# Substitutions in a nanobody against a Streptomyces HNH protein

A tryptophan stands in a target loop, followed by a lysine and a tyrosine, beside strands that carry more aromatic rings. This is the site our nanobody faces on an HNH nuclease domain-containing protein from Streptomyces. All structures and binding effects here are computed, not measured in a laboratory.

Target sequence: MGGVSFAPVPDFPRYTVCSDGTLYGWKYARPLKPKRDAGGYLQVDLADRGRRRSVRMHTIVLEAFVGVRPDGREAAHLDGNPTNNDVSNLAWVTHAENIAHRAAHGTKVRGERFWSARLTSDKVRELRRRHTAGESAQSMADEFGVSRHSAWKAATGRSWKHVQ

Starting nanobody: QVQLQESGGGLVQSGGSLRLSCAASRNILSFLFMGWYRQAPGNQRELVASITNAGITDYVDSVKGRFTISRDIAENTVYLQMNSLNPEDTAVYYCKGMQPRRGGGYDYWGKGTQVTVSS

Structure prediction before any mutation:
Amino acid sequence: MGGVSFAPVPDFPRYTVCSDGTLYGWKYARPLKPKRDAGGYLQVDLADRGRRRSVRMHTIVLEAFVGVRPDGREAAHLDGNPTNNDVSNLAWVTHAENIAHRAAHGTKVRGERFWSARLTSDKVRELRRRHTAGESAQSMADEFGVSRHSAWKAATGRSWKHVQ
Amino acid sequence: QVQLQESGGGLVQSGGSLRLSCAASRNILSFLFMGWYRQAPGNQRELVASITNAGITDYVDSVKGRFTISRDIAENTVYLQMNSLNPEDTAVYYCKGMQPRRGGGYDYWGKGTQVTVSS
Repeated sequence: MGGVSFAPVPDFPRYTVCSDGTLYGWKYARPLKPKRDAGGYLQVDLADRGRRRSVRMHTIVLEAFVGVRPDGREAAHLDGNPTNNDVSNLAWVTHAENIAHRAAHGTKVRGERFWSARLTSDKVRELRRRHTAGESAQSMADEFGVSRHSAWKAATGRSWKHVQ
Repeated sequence: QVQLQESGGGLVQSGGSLRLSCAASRNILSFLFMGWYRQAPGNQRELVASITNAGITDYVDSVKGRFTISRDIAENTVYLQMNSLNPEDTAVYYCKGMQPRRGGGYDYWGKGTQVTVSS
């Protein structure tokens, strides 16, 4: 049974964050309960003497234990579970790395939910031109913001059959 | 092994004062939370006063203005200054320290020290 490290939250020293992602306030008899946002991330509202911040837990953990966010980076869950805020599961990553990471961990439902809303007849024509030129469905999916399956279906004519 | 040892209890007349000490065998800054609890005969143990790692204090309403929790980091000791004591403060007083651990915090308790307030 290992202990956890703890540190004050930067700029909010009355809050203490633990290395396992637990947050305690200044009346700390119990851990604060974060809210789950629409993306499934845990989020908290901090307040101290007029200063306020609404922020995701993974960001607080990284700031306290790793350091300020480097330019061009965002917080990521290495196991793909947005509620696992143990510092060992967190890293500052590029946006491209984070997109690839989420796809690898099977968050496909979100991507597939939006695939049809992002394609148009003109985009399907462009997708087909690139497919004929040898571009992969995955590369086009990333660029057009659709699932690989949706891009493949459009590119091969399995969907959007009315578009020439 | 973490150990907490209370001292400073005793018999005191109503209106009197006592200072309790809780000596820790480890750096008290390793605890996220330290506090004093008390238990009178026939009652459940209740929180009296607490101090966080950052030095933030809190008190149950019945002791506000009369009791003060403090600490000496160099001596690894937490104190409870109890003023204006009355017979309803009679109890065994326990020191508690909490360290965060996976699966929740782990509580360390002292053996307690008796405080008796006579009328």

Numbering runs sequentially along each chain, without an antibody scheme. Each variant is made from the template, meaning the best design so far, and compared with it.

## T52R/R101N

Q: What is the predicted effect of T52R/R101N on binding?

A: Decline. In the template, T52 in CDR2 rests against target Y28, and R101 in CDR3 against target M1. The variant has no reliable pose, and neither substitution can be singled out. The starting design remains the template.

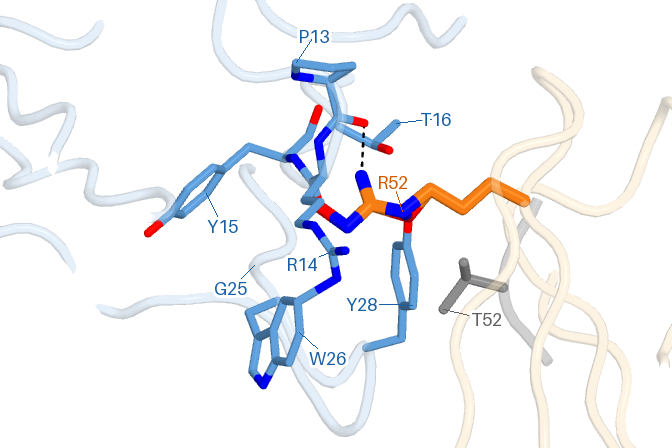
T52R near target W26 and Y28, with the old side chain gray, the new one orange and target residues blue. Here and below, any dashes link polar atoms that lie close in one sampled model; the text goes by what most predictions agree on, which may be fewer bonds.

## M98W

Q: How does M98W look for binding?

A: Poor; predicted binding deteriorates. The binder's M98, in CDR3, lies against target Y24. A rigid indole may not fit where flexible methionine does, though the variant's placement is too uncertain to tell.

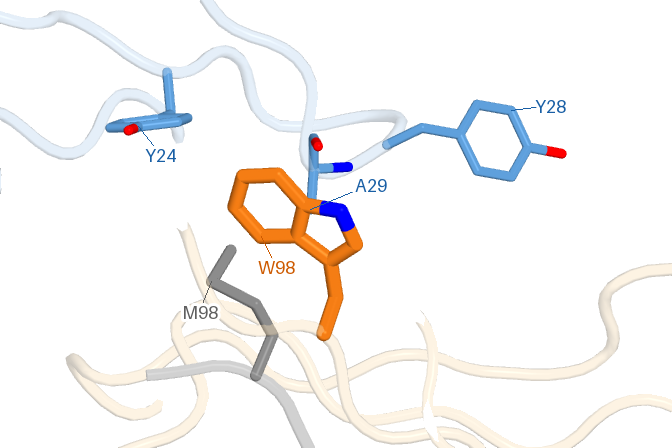
M98W with target Y24, Y28 and A29.

## P100N

Q: Would P100N hurt the binder's grip?

A: Yes, it is expected to weaken binding. P100 in CDR3 nestles against target V4, F6 and C18. No trustworthy pose emerges with asparagine, whose polar amide is probably ill suited to this hydrophobic patch.

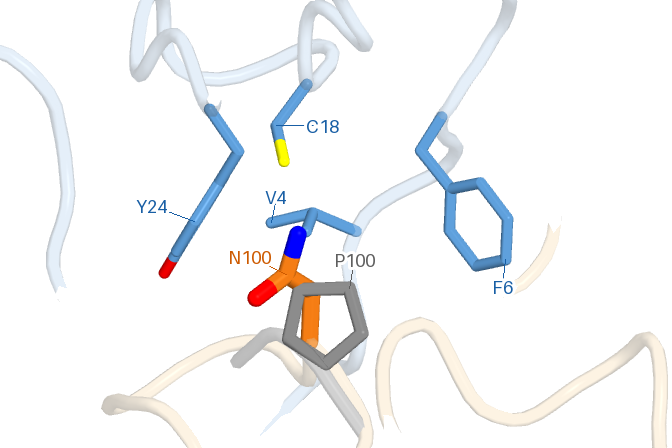
P100N laid onto the earlier design's pose, with target V4, F6 and C18.

## P100V

Q: Does P100V show enhanced predicted affinity?

A: No, diminished. Valine keeps the position nonpolar for target V4, F6 and C18, yet this complex also cannot be placed with confidence. Proline's shape or its restraint on the backbone may matter too.

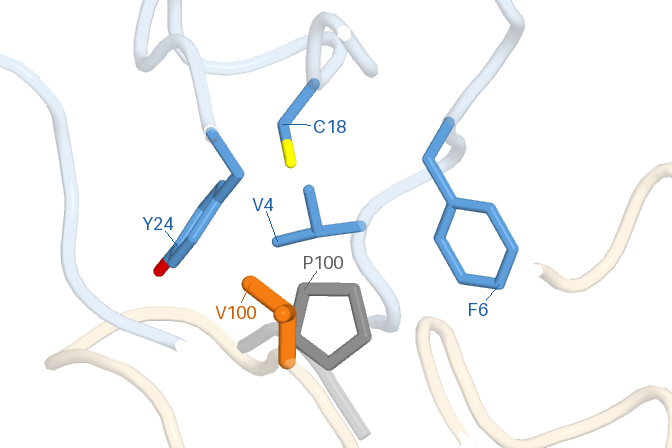
P100V with target V4, F6 and C18.

## A54V/P100W

Q: Is A54V/P100W a gain-of-affinity pair?

A: No, it reduces computed affinity. A54 in CDR2 only grazes target P13, while P100 occupies the hydrophobic patch. Both side chains grow, and the pose becomes uncertain. Losing proline again is a plausible cause, but the two effects cannot be separated.

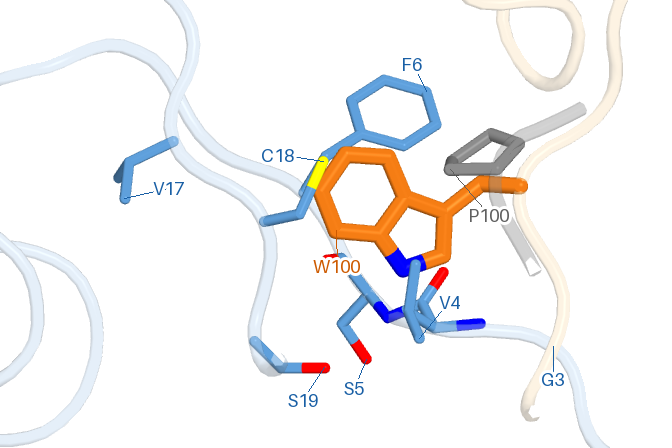
P100W laid onto the earlier design's pose, with target V4, F6 and C18.

## D58L

Q: Is the D58L variant predicted to be the better binder?

A: No, it is predicted to be worse. D58 in CDR2 just brushes target K27. Leucine removes a negative charge near that lysine, but with no dependable pose, the cause stays open.

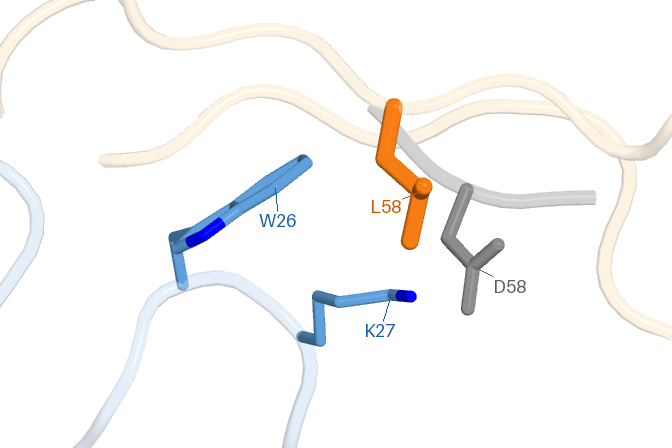
D58L with target W26 and K27.

## D58V

Q: What verdict describes the modelled effect of D58V on binding?

A: Decline. A shorter, branched side chain replaces the aspartate near target K27, and again no convincing pose results. Simple aliphatic groups appear not to help here on the starting template.

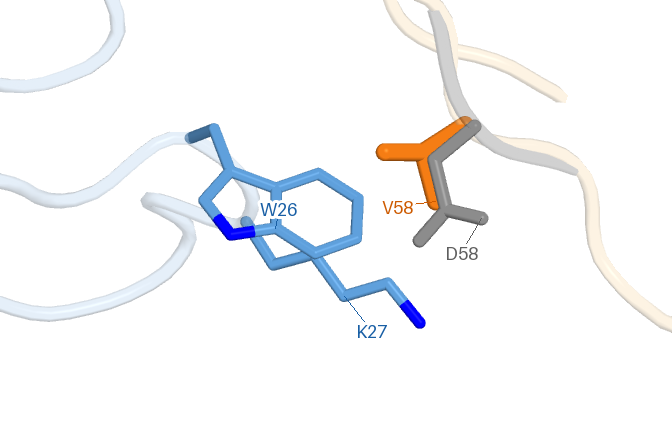
D58V laid onto the earlier design's pose, with target W26 and K27.

## T52V

Q: What is the outlook for binding with T52V?

A: Promising: predicted binding improves. Valine is about the size of threonine, with a methyl in place of the hydroxyl. The binder's position 52 switches partners from target Y28 to W26, whose indole likely suits a fully nonpolar neighbor. This variant becomes the template.

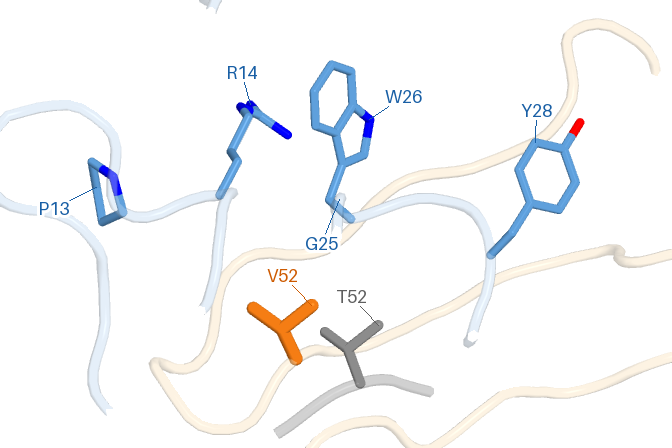
T52V with target W26 and Y28.

## T57S/G105Q

Q: Would T57S/G105Q loosen the binder's hold?

A: No, it is predicted to strengthen it greatly. Position 57 in CDR2 has no consistent target contact as threonine or serine. In CDR3, G105 hardly reaches target Y24, whereas Q105 hydrogen-bonds to Y24 and to the backbone of target A29. The glutamine amide offers the likelier explanation, though neither substitution is tested alone. Both join T52V in the template.

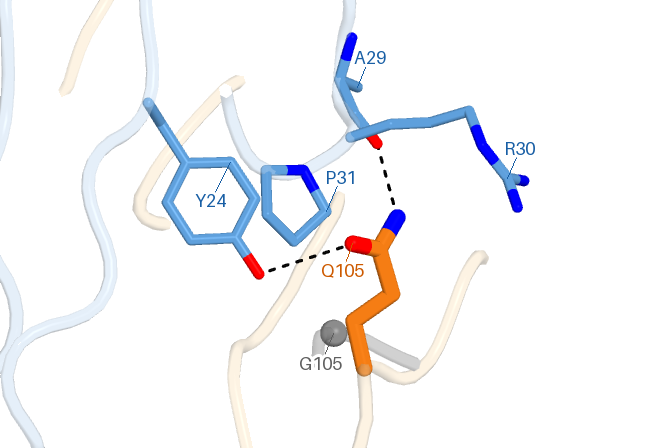
G105Q with target Y24 and A29.

## P100Y

Q: Does P100Y enhance affinity over the template?

A: No, modelled affinity is sharply diminished. Tyrosine keeps contact with target V4 and C18, reaches Y24, and both touches and hydrogen-bonds to D20 and T22. However, it gives up target F6, and the binder's R102 loses its salt bridge to target D86. The new contacts apparently cannot make up for proline's fit.

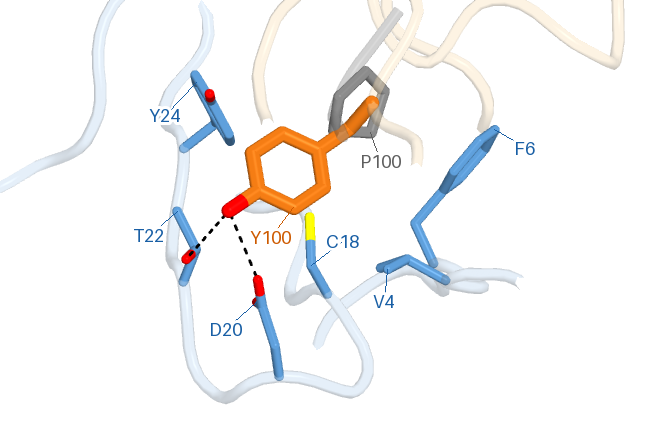
P100Y with target V4, F6, C18, D20, T22 and Y24.

## R102P

Q: Is R102P a gain-of-affinity substitution?

A: No, predicted affinity is about unchanged. R102 in CDR3 leans on target V4, forms a salt bridge with D86 and shares a backbone hydrogen bond with G2. Proline, lacking both charge and a backbone NH, keeps only V4. Those polar contacts seem dispensable, and the template stays as it is.

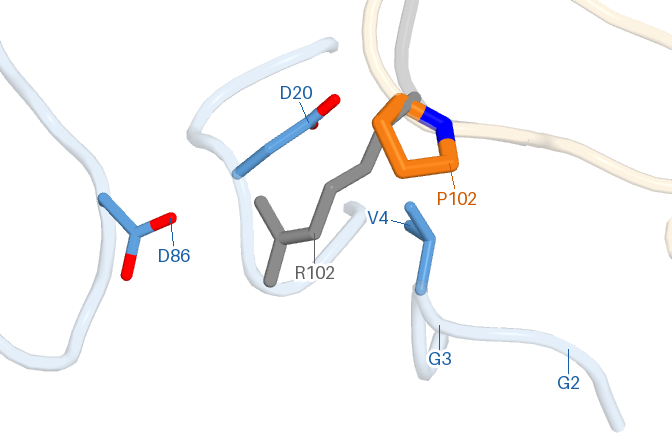
R102P with target G2, V4 and D86.

## N53L/R102K

Q: Is N53L/R102K predicted to bind better than the template?

A: No, far worse. N53 in CDR2 sits against target F6, and leucine extends that contact to A7 and P8. K102 keeps target V4 but loses the bonds to G2 and D86. Since R102P sheds those same bonds harmlessly, suspicion falls on leucine, although its contacts do not show why.

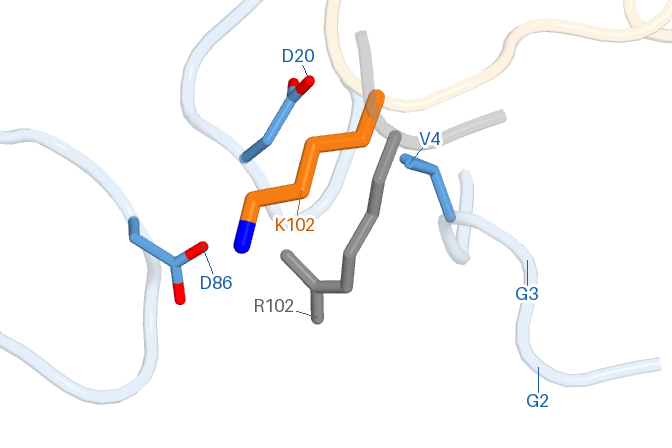
R102K with target G2, V4 and D86.

## D58Y

Q: What is D58Y expected to bring to binding?

A: Improvement. In the current template, D58 lies against target W26. Tyrosine covers both W26 and K27, and the binder's I56 gains contact with W26 too. A broad ring may suit the indole and the lysine's long chain in a way that leucine and valine, tried on the starting template, do not. D58Y is carried forward.

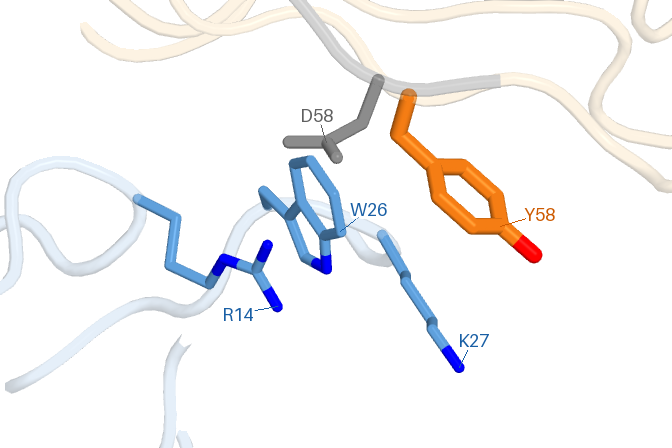
D58Y with target R14, W26 and K27.

## F31N

Q: How does binding look with F31N?

A: Very poor; predicted binding deteriorates severely. F31 in CDR1 only skims target F6, yet the asparagine variant has no credible pose. So faint a contact does not explain the loss; perhaps the ring supports the binder's own loops.

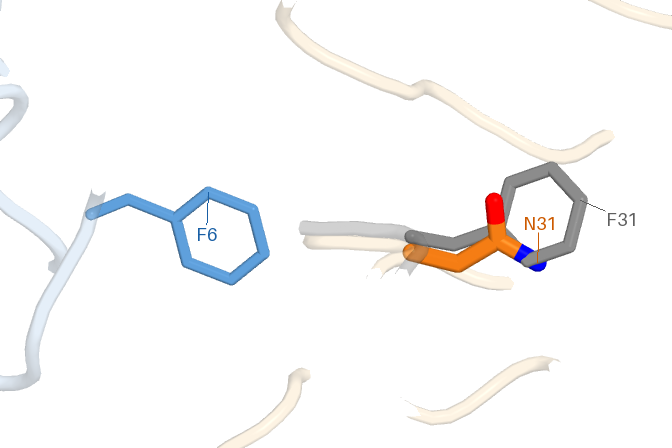
F31N laid onto the earlier design's pose, with target F6.

## S57F/D107E

Q: Would S57F/D107E hurt the binder's grip?

A: Yes, it is expected to weaken it badly. Before and after, position 57 makes only glancing contact with target W26, as does CDR3 position 107 with target A29. Other binder residues shift: framework L47 moves from target K27 to Y28, N53 from F6 to P8, and the hydrogen bond of S50 from the backbone of W26 to that of K27. The interface seems to slip, but neither substitution can be blamed alone.

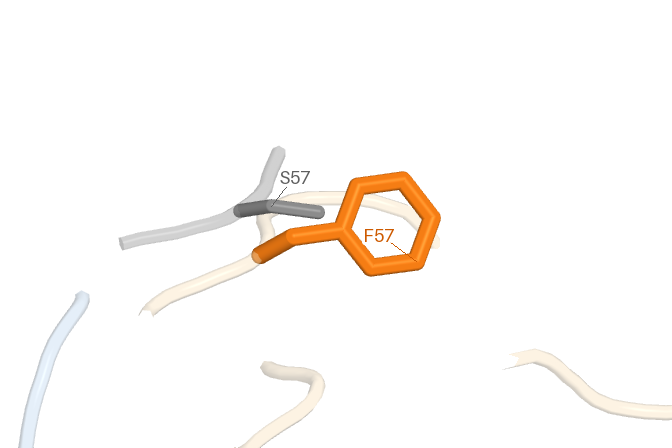
S57F, with no target residue close enough to be drawn.

## R102K

Q: Does R102K alone show enhanced affinity?

A: No, computed affinity is comparable. Lysine trades arginine's salt bridge with target D86 for a backbone hydrogen bond with target G2. This points further to N53L as the liability in the earlier pair, although the template has changed since. R102 stays.

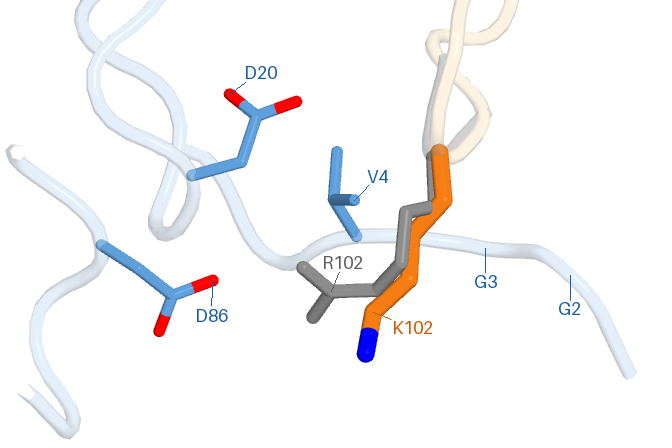
R102K with target G2, V4 and D86.

## Y58S

Q: Does Y58S bring a gain in affinity?

A: No, it reduces predicted affinity. Serine scarcely reaches target W26 and K27, which tyrosine covers. The binder's L47, A54 and I56 also lose contact with target K27, P8 and P13, respectively. A hydroxyl alone seems insufficient, supporting a role for the ring.

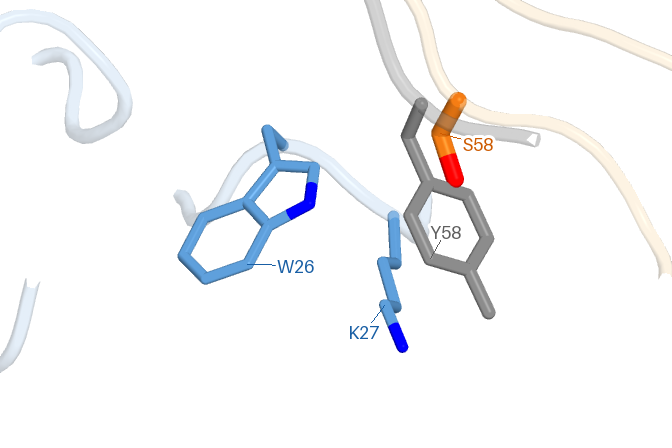
Y58S with target W26 and K27.

## The resulting design

The best design carries T52V/T57S/D58Y/G105Q. It is predicted to bind far better than the start, with a confidently modelled interface.

Final nanobody: QVQLQESGGGLVQSGGSLRLSCAASRNILSFLFMGWYRQAPGNQRELVASIVNAGISYYVDSVKGRFTISRDIAENTVYLQMNSLNPEDTAVYYCKGMQPRRGGQYDYWGKGTQVTVSS

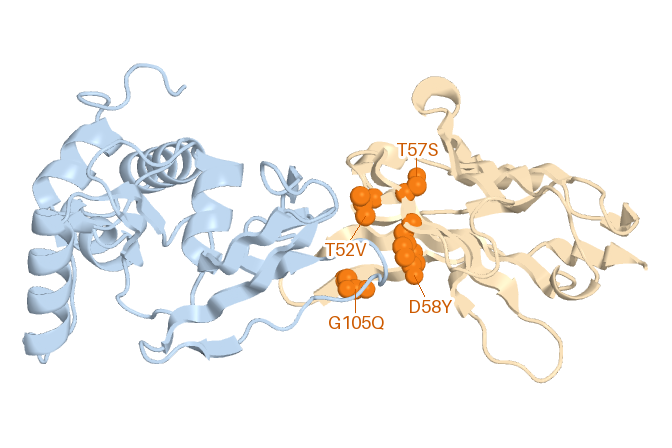
The final complex, with the target pale blue, the binder pale orange and side chains that differ from the start as orange spheres.

## What this target wants

Around target W26 and K27, the predictions favor a small nonpolar side chain at binder position 52 and an aromatic ring at 58. The binder's L47, I56 and a hydrogen bond from S50 complete that surface.

At target Y24 and A29, they favor flexible methionine at 98 and an amide able to hydrogen-bond at 105, with the caveat that Q105 arrives alongside S57. On the target's V4, F6 and C18 patch, proline at 100 beats every alternative tried. The binder's L32 rests on target F6, T16 and Y24, and its F33 on Y28 and A29, though neither is varied.

Position 102 tolerates proline or lysine, so its salt bridge appears optional. The predictions argue against replacing P100, putting tryptophan at 98, removing the ring at 31 or 58, the S57F/D107E pair and probably leucine at 53. Extra contacts alone are a poor guide: what appears to count is adding them without disturbing the existing fit.